# Tuning a minibinder against a bacterial RNase III domain-containing protein

The target, a bacterial RNase III domain-containing protein or possibly one domain of it: MAEQELAWTGDAVLGLFARQHVLARLGRIDTPAFLELTSNGFLSCMGRPTRIEAEIGLVYNREGLAAAFSYIEARLLPTWRTQQSRRARQRSAR

The starting design, a 94-residue minibinder: SLEEEVEEEEAEEAEEAEGLSPEQRLNQSINRGARFLRRYAEANPGATAEDVFNSPAYKKFMAARRKRFKDPENLEVLKTVYRFLGRAYVAAAQ

Predicted complex (target, then binder):
């Protein structure tokens, strides 16, 4: 399957993960946090966004949703948490 | 050989890592491991994921990561990501 087709699927899986993660972590709908976690800007910190989404889509296609979510947690969350901590410290230092 | 390619890839990775933050170095290593696993699976259609993870090339690849990443949490991230991608790329090559 072509990289773009895999990324099409991976984008949807990442979106679902991000929405559930924001609700679990923040206890509310937070569109800015959701958009940040799924943005090309955030993904580009880790590699080519299309490639990252394609890898998510590939894991989903071959091993299912739970595996894809576990992959996203391992691959993306450490960077996301680090960036959120930096922003919180910057806001407090104002 | 494949093991010689691993050595060349590790030297390139070390050179590219100059100036990167610890977070960026982890992401760099993830991306290079993903490429290795994808290429291995494509070159060896019939290999199982177990064949890949027990291969001398993969063991050499991981030995280099154990030397570079002393934080156990970072090593666990690498192992987890590689297990998901190794299984996914092998399955896609079937």
């Amino acid at each position: 399957m072509a990289e773009q087709e895999l990324a099409w699927t991976g984008d949807a899986v990442l979106g679902l993960f991000a929405r559930q993660h924001v609700l679990a972590r923040l206890g509310r709908i937070d569109t800015p946090a959701f958009l940040e976690l799924t943005s090309n800007g955030f993904l580009s910190c880790m590699g080519r966004p299309t490639r990252i989404e394609a890898e998510i889509g590939l894991v989903y296609n071959r091993e299912g949703l739970a595996a894809a979510f576990s992959y996203i947690e391992a691959r993306l969350l450490p960077t996301w948490r680090t960036q959120q901590s930096r922003r919180a410290r910057q806001r407090s230092a104002r | 050989s494949l093991e010689e390619e691993v050595e060349e890839e590790e030297a390139e990775e070390a050179e590219e890592a100059e100036g990167l933050s610890p977070e960026q170095r982890l992401n760099q290593s993830i991306n290079r491991g993903a490429r290795f696993l994808r290429r291995y699976a494509e070159a060896n259609p019939g290999a199982t994921a177990e064949d890949v993870f027990n291969s001398p090339a993969y063991k050499k690849f991981m030995a280099a990561r154990r030397k570079r990443f002393k934080d156990p949490e970072n090593l666990e991230v690498l192992k987890t990501v590689y297990r998901f991608l190794g299984r996914a790329y092998v399955a896609a090559a079937q």

The site is a helical surface where the target's Met46, Leu58, Val59, Tyr71 and Ala74 lie among charged residues such as Arg51, Glu55, Arg62, Glu63 and Arg75. The binder meets it with helix 2, which makes several polar contacts, and helix 5, which mostly presents nonpolar side chains.

Every structure and binding outcome here is computed, and none is measured. Each variant mutates the reference, meaning the best binder so far, and is compared with it.

## Glu23Ser + Asn27Leu + Asn31Leu

Is Glu23Ser + Asn27Leu + Asn31Leu a predicted gain, loss or wash? A large loss, with no reliable placement of the binder.

In the reference, these helix 2 residues supply the hydrogen bonds: Glu23 and Asn27 to the target's Thr79, and Asn31 to its Arg75 and Met46 backbone. Glu23 also forms a salt bridge with target Arg86. Leucine side chains cannot hydrogen-bond and serine is short and uncharged, so the polar network probably collapses, though no single mutation can be blamed.

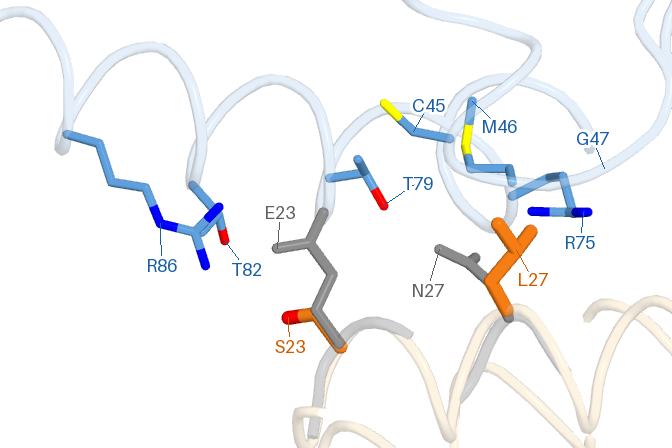
Asn27Leu and Glu23Ser, laid onto the reference pose near target Met46, Thr79 and Arg86, with old side chains gray, new ones orange and target residues blue. The close-ups each come from a single predicted structure, whose polar contacts are dashed; some don't hold up in repeat predictions, and the text doesn't count them.

## Glu23Asp + Leu85Ile

Does predicted binding go down after Glu23Asp + Leu85Ile? Yes, it goes down.

The shorter Asp23 keeps the salt bridge to target Arg86, but loses Thr79 and hydrogen-bonds to Thr82 instead. On helix 5, Ile85 touches the target's Glu55 and Tyr71 just as leucine does. These modest changes do not reveal which mutation is costly.

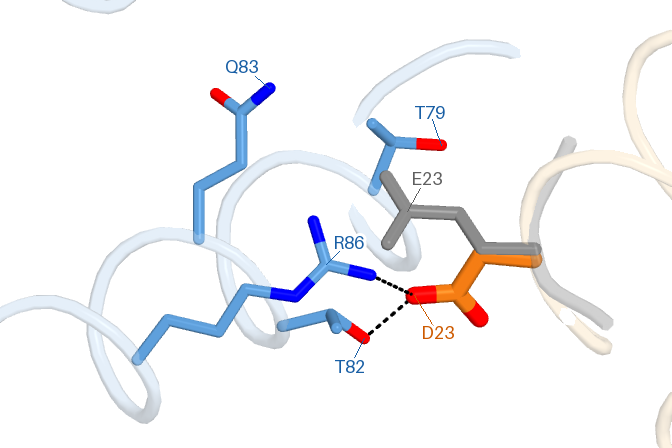
Glu23Asp beside target Thr79, Thr82 and Arg86.

## Glu23Ser

Is any binding benefit predicted from Glu23Ser alone? No benefit and no harm, so the reference stays.

Ser23 only grazes the target's Thr79 and Thr82, giving up glutamate's hydrogen bond and its salt bridge to Arg86. Those bonds seem dispensable, perhaps because water competes well for polar groups at the edge of a site. This also casts suspicion on the asparagine replacements in the first variant.

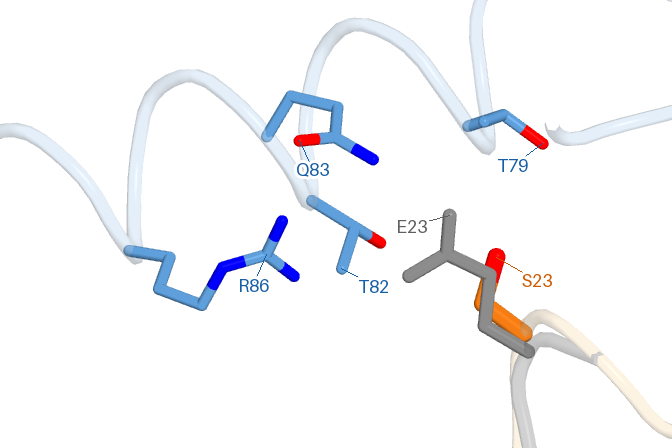
Glu23Ser with target Thr79, Thr82 and Arg86.

## Glu23Tyr + Ile30Tyr + Tyr89Ser

What does Glu23Tyr + Ile30Tyr + Tyr89Ser do to predicted affinity? It lowers it sharply, and the docking becomes uncertain.

In the reference, Ile30 leans against target Arg75 and Tyr89 covers target Leu58. New rings at 23 and 30 may crowd helix 2, while serine offers Leu58 little nonpolar surface. Either could contribute.

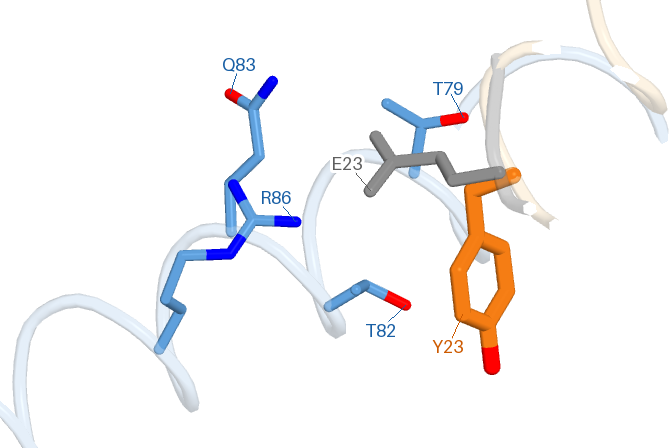
Glu23Tyr near target Thr79, Thr82 and Arg86.

## Phe84Ile

Gain, loss or wash for Phe84Ile? A predicted gain, and this variant becomes the reference.

Phe84, on helix 5, sits among the target's Val59, Ala67, Ser70 and Tyr71. Isoleucine keeps these partners except Ala67, and binder Arg87 stops packing against target Glu63. The shrinking contacts do not explain the gain, but a compact, branched side chain may fit this mostly nonpolar spot more easily than a rigid ring.

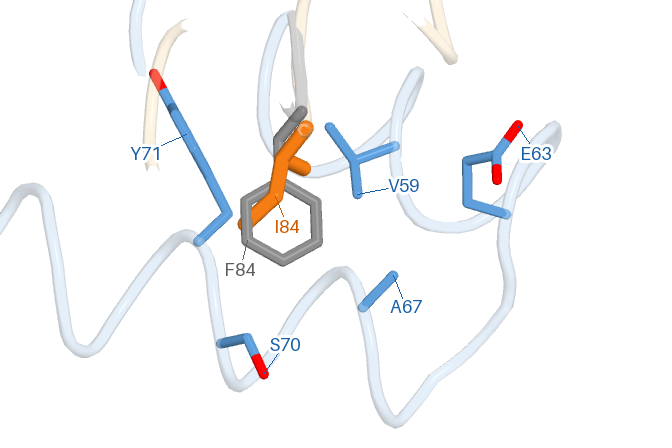
Phe84Ile among target Val59, Ala67, Ser70 and Tyr71.

## Leu85Met

After Leu85Met, is binding expected to weaken? Yes, it weakens.

Met85 retains leucine's contacts with the target's Glu55 and Tyr71 and reaches Val59 as well. An added contact evidently need not help. One possible reason is that the flexible methionine gives up more freedom when held in place than a branched side chain does.

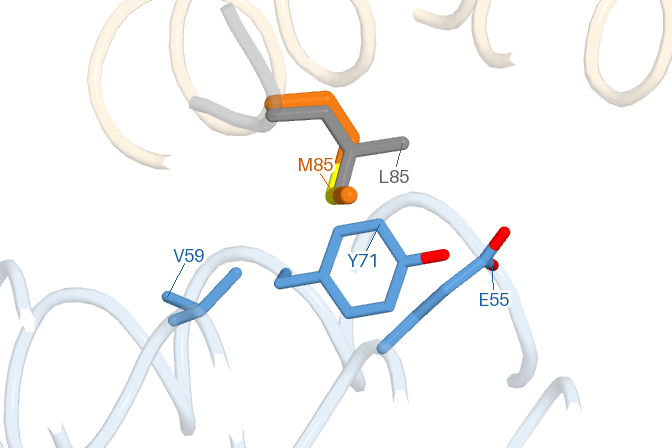
Leu85Met against target Glu55, Val59 and Tyr71.

## Thr80Ile + Leu85Met + Ala91Glu

Does Thr80Ile + Leu85Met + Ala91Glu offer any predicted benefit? None. It is a severe liability, leaving no trustworthy complex.

In the reference, the small Thr80 and Ala91 rest against the target's Ala74 and Arg62, respectively. Enlarging them may disturb the seating of helix 5, even though glutamate could in principle pair with arginine. Met85, already unfavorable alone, may add to the damage.

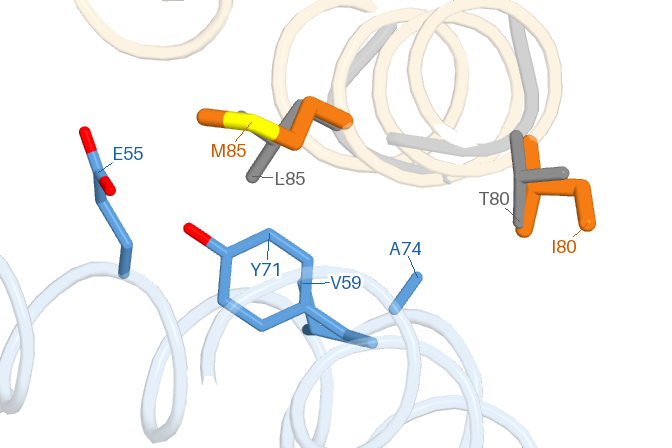
Leu85Met and Thr80Ile near target Glu55, Val59, Tyr71 and Ala74.

## Ala34Ile + Leu85Ile + Tyr89His

How does Ala34Ile + Leu85Ile + Tyr89His affect modelled affinity? It raises it, and all three mutations pass into the reference.

Ala34, on helix 2, scarcely reaches target Glu55, whereas Ile34 nestles against both Glu55 and Arg75. Charged side chains have nonpolar stems that suit such packing. Ile85 still meets the target's Glu55 and Tyr71, His89 still meets Leu58, and binder Arg38 no longer lies close to the like-charged target Arg51. Filling space at 34 is a plausible explanation, but the mutations cannot be credited separately.

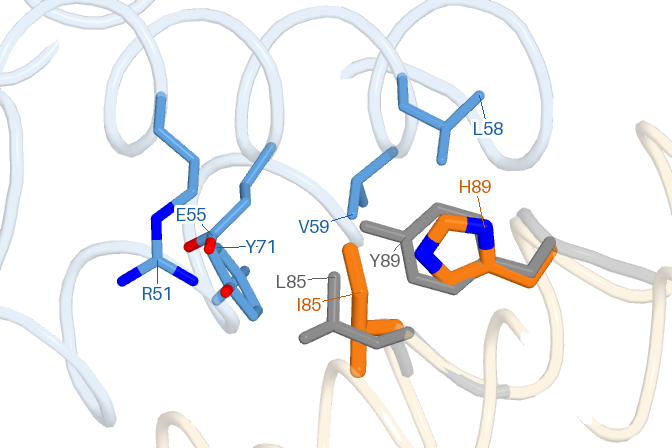
Leu85Ile and Tyr89His with target Glu55, Leu58 and Tyr71.

## Glu23Tyr + Ala88Lys

Does Glu23Tyr + Ala88Lys come out as a predicted gain, loss or wash? A large loss, with the binder in a different pose.

Tyr23 leaves the target's Thr82 and Arg86 for Glu3, Leu6 and Ala54, hydrogen-bonding to Glu3. Lys88 forms a salt bridge with target Glu63, abandoning the Leu58 and Val59 patch where alanine sits. A long, charged side chain probably suits that patch poorly, though tyrosine may also drive the move.

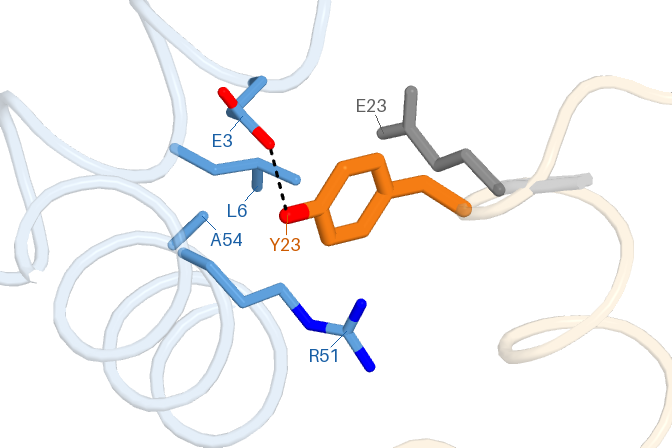
Glu23Tyr with target Glu3, Leu6 and Ala54, the old binder laid onto the new pose.

## Ile84Tyr + Ile85Tyr + His89Phe

Does computed binding fall with Ile84Tyr + Ile85Tyr + His89Phe? Yes, steeply, and no dependable pose emerges.

The reference's isoleucines flank target Tyr71, and His89 touches target Leu58. Position 84 accommodates a ring in the starting design, but adjacent tyrosines may overfill the space and bury their hydroxyls without partners. The part played by Phe89 is unknown.

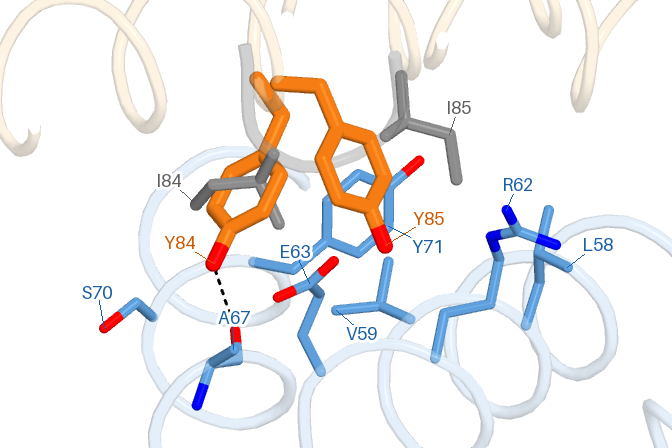
Ile84Tyr and Ile85Tyr near target Leu58, Val59, Ser70 and Tyr71.

## Val81Arg + Ala88Glu

Is there a predicted advantage to Val81Arg + Ala88Glu? No, it is a heavy liability, and the binder's position is unresolved.

In the reference, Val81 tucks against the target's Tyr71, Ala74 and Arg75, and Ala88 against Leu58 and Val59. Both replacements bring length and charge to close nonpolar contacts, which probably carries a cost for shedding water. Arg81 could also be repelled by Arg75.

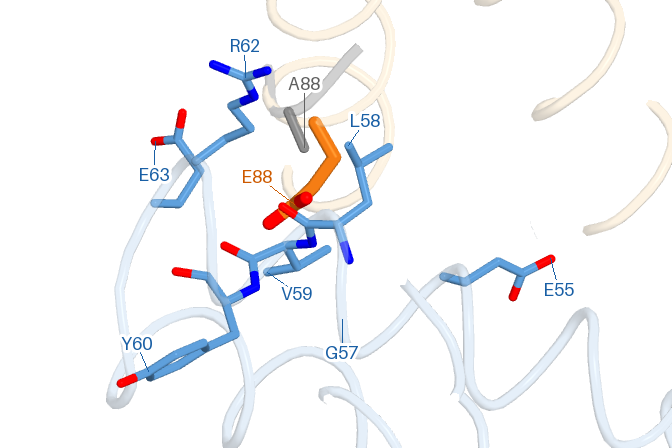
Ala88Glu, laid onto the reference pose near target Leu58, Val59 and Glu63.

## Glu23Asp + Val81Tyr + Ala88Tyr

What happens to predicted affinity with Glu23Asp + Val81Tyr + Ala88Tyr? It drops greatly, again without a credible docking.

This time the replacements for Val81 and Ala88 are uncharged, so bulk alone may be enough to lift helix 5 off the target's Tyr71 and Val59. That fits the other variants at these positions, though Asp23, shorter than the glutamate pairing with target Arg86, may share the blame.

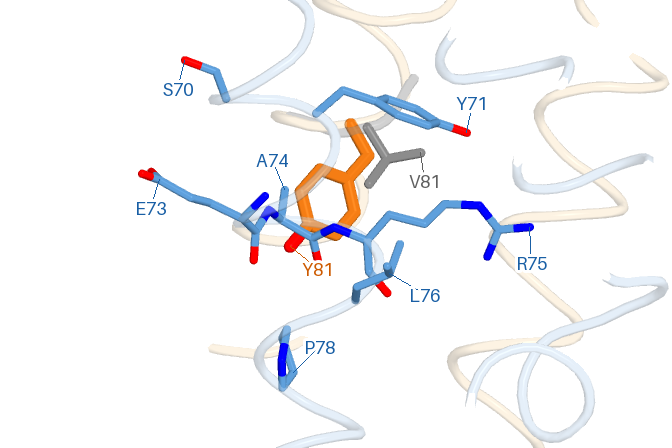
Val81Tyr, laid onto the reference pose near target Tyr71, Ala74 and Arg75.

## Ile30Gln

Is Ile30Gln expected to be a gain, a loss or a wash? A loss.

Gln30 still lies against target Arg75, but its amide gains no hydrogen bond. Elsewhere, binder Val81 loses target Tyr71, and binder Arg38 returns to the vicinity of target Arg51. Isoleucine probably covers the arginine's stem better and helps keep both helices seated.

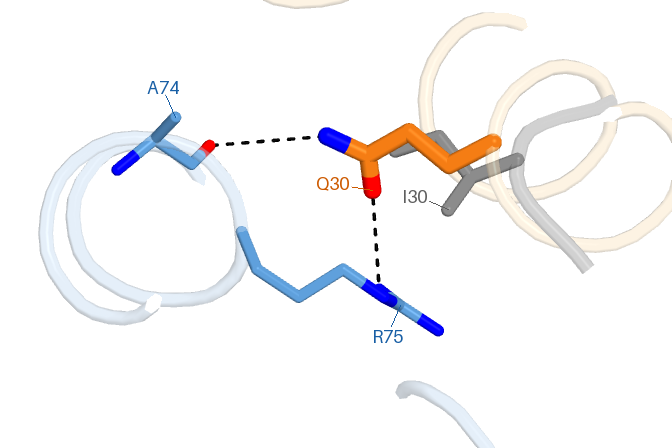
Ile30Gln beside target Ala74 and Arg75.

## Ile34Gln + His89Val

Does predicted binding decline after Ile34Gln + His89Val? Yes, by a wide margin.

Gln34 trades isoleucine's packing against the target's Glu55 and Arg75 for hydrogen bonds to Glu55 and Tyr71, and binder Asn27 gains one to Arg75. Meanwhile, Val89 hardly reaches target Leu58 and binder Ile85 loses Glu55. The new hydrogen bonds apparently cannot repay the lost packing, whichever mutation matters more.

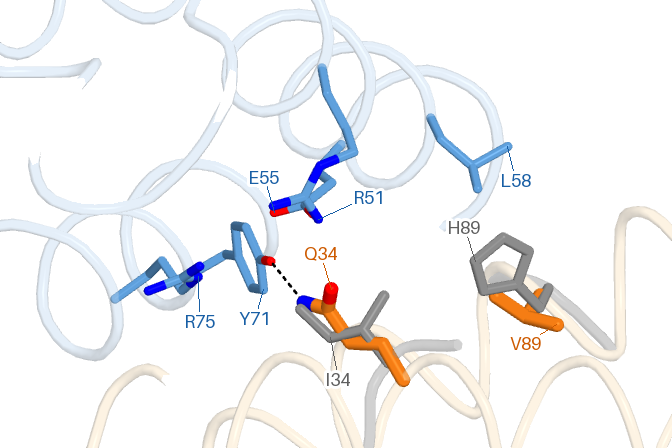
Ile34Gln and His89Val with target Glu55, Leu58, Tyr71 and Arg75.

## Ile84Lys

Any predicted benefit from Ile84Lys? None, and the penalty is large.

Lys84 hydrogen-bonds to target Ser70 and lies along Tyr71 and Ala74, but loses isoleucine's contact with Val59. It forms no salt bridge to offset its charge. Since phenylalanine and isoleucine both reach Val59, nonpolar contact there seems worth more than a bond to Ser70.

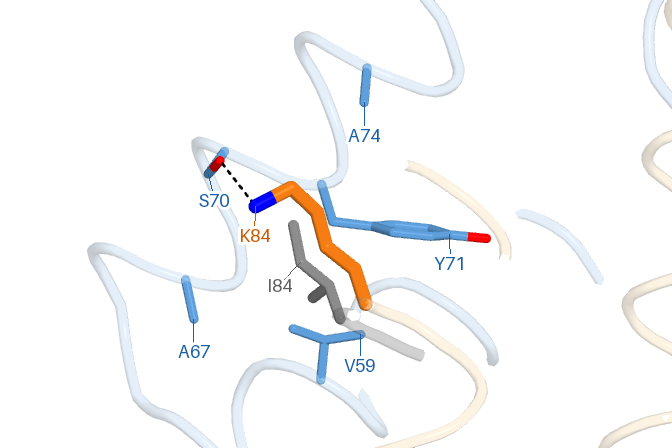
Ile84Lys among target Val59, Ser70, Tyr71 and Ala74.

## Glu23Ser + His89Tyr

What does Glu23Ser + His89Tyr do to computed affinity? It raises it, making this variant the reference.

Ser23 gives up the salt bridge to target Arg86 and only brushes Thr79 and Thr82. The restored Tyr89 contacts target Leu58, as histidine does. Because Glu23Ser alone is neutral in the starting design, the larger ring at 89 is the likelier source of the gain, but the background differs and neither mutation is isolated here.

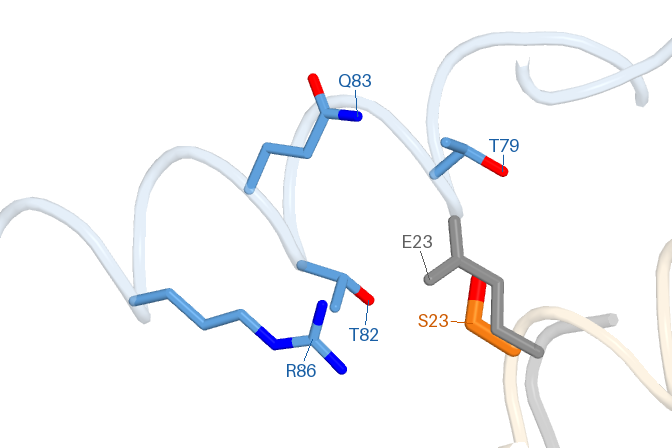
Glu23Ser near target Thr79, Thr82 and Arg86.

## Asn27Leu + Arg87Leu

Is the prediction for Asn27Leu + Arg87Leu a gain, loss or wash? A large loss, with no convincing bound arrangement.

In the reference, Asn27 rests against target Met46 and hydrogen-bonds to Thr79, while Arg87 only skims target Glu63. Losing the asparagine's bond is the more obvious suspect, though removing a positive charge near Glu63 may matter too.

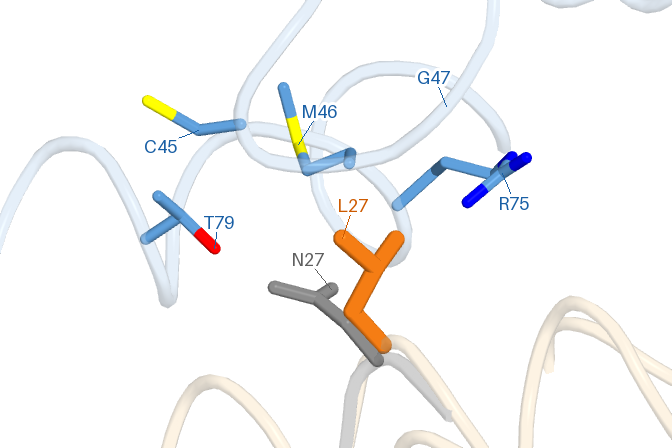
Asn27Leu, laid onto the reference pose near target Met46, Arg75 and Thr79.

## Asn27Asp + Ala91Leu + Ala92Ile

Is binding modelled to go down with Asn27Asp + Ala91Leu + Ala92Ile? Yes, far down.

Asp27 loses the hydrogen bond to target Thr79 and makes only faint contact with it, Cys45 and Met46. Leu91 keeps target Arg62, and Ile92 packs against Leu58 and Arg62, which alanine hardly reaches. Elsewhere, binder Asn31 gains a hydrogen bond to target Arg51 and binder Arg87 settles against Glu63, but binder Ile34 loses Glu55. Aspartate may lack a needed amide donor, or extra bulk at the end of helix 5 may shift the fit.

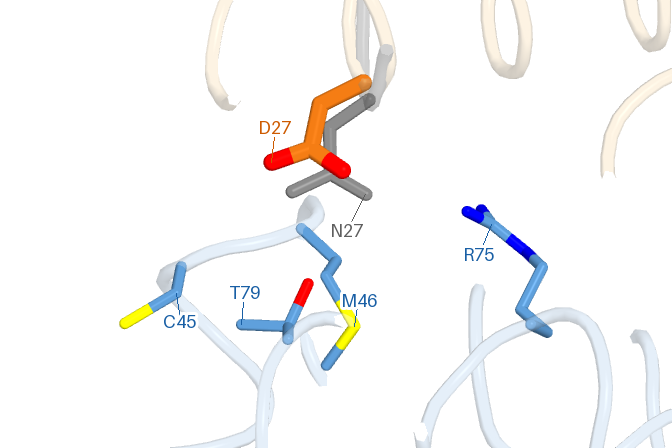
Asn27Asp with target Cys45, Met46 and Thr79.

## The best design

The best design overall is the Glu23Ser + His89Tyr variant: SLEEEVEEEEAEEAEEAEGLSPSQRLNQSINRGIRFLRRYAEANPGATAEDVFNSPAYKKFMAARRKRFKDPENLEVLKTVYRIIGRAYVAAAQ

It differs from the start by Glu23Ser + Ala34Ile + Phe84Ile + Leu85Ile, with Tyr89 back as it began. It is predicted to bind far better than the starting design, with a confidently modelled interface.

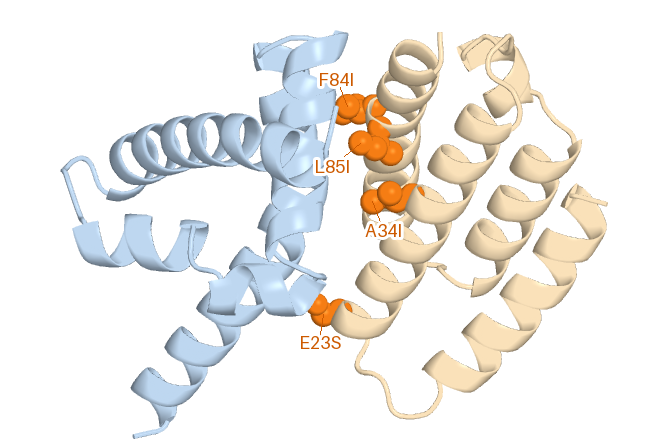
The whole final complex, with the target pale blue, the binder pale orange and side chains that differ from the start as orange spheres.

## What this target wants

On binder helix 5, the predictions favor compact nonpolar side chains around the target's Val59 and Tyr71: Val81, Ile84, Ile85 and a small Ala88. Tyr89 supplies a ring to cover target Leu58. Thr80 and Ala91 make flanking contacts, and Val77 meets target Pro78.

On helix 2, they favor Ile30 and Ile34 against the target's Arg75 and Glu55, along with Asn27 and Asn31 for hydrogen bonds to Thr79, Arg75 and the Met46 backbone. Position 23 can be a small serine, with no salt bridge. Binder Arg38 remains near target Arg51, an untested like-charge pairing.

The predictions disfavor lysine at 84, methionine at 85 and glutamine at 30, each tested alone. Combined mutations also warn against bulk or charge at 81 and 88, short side chains at 89, and replacing the asparagines. Across this site, they favor a snug nonpolar fit over extra contacts gained at its expense.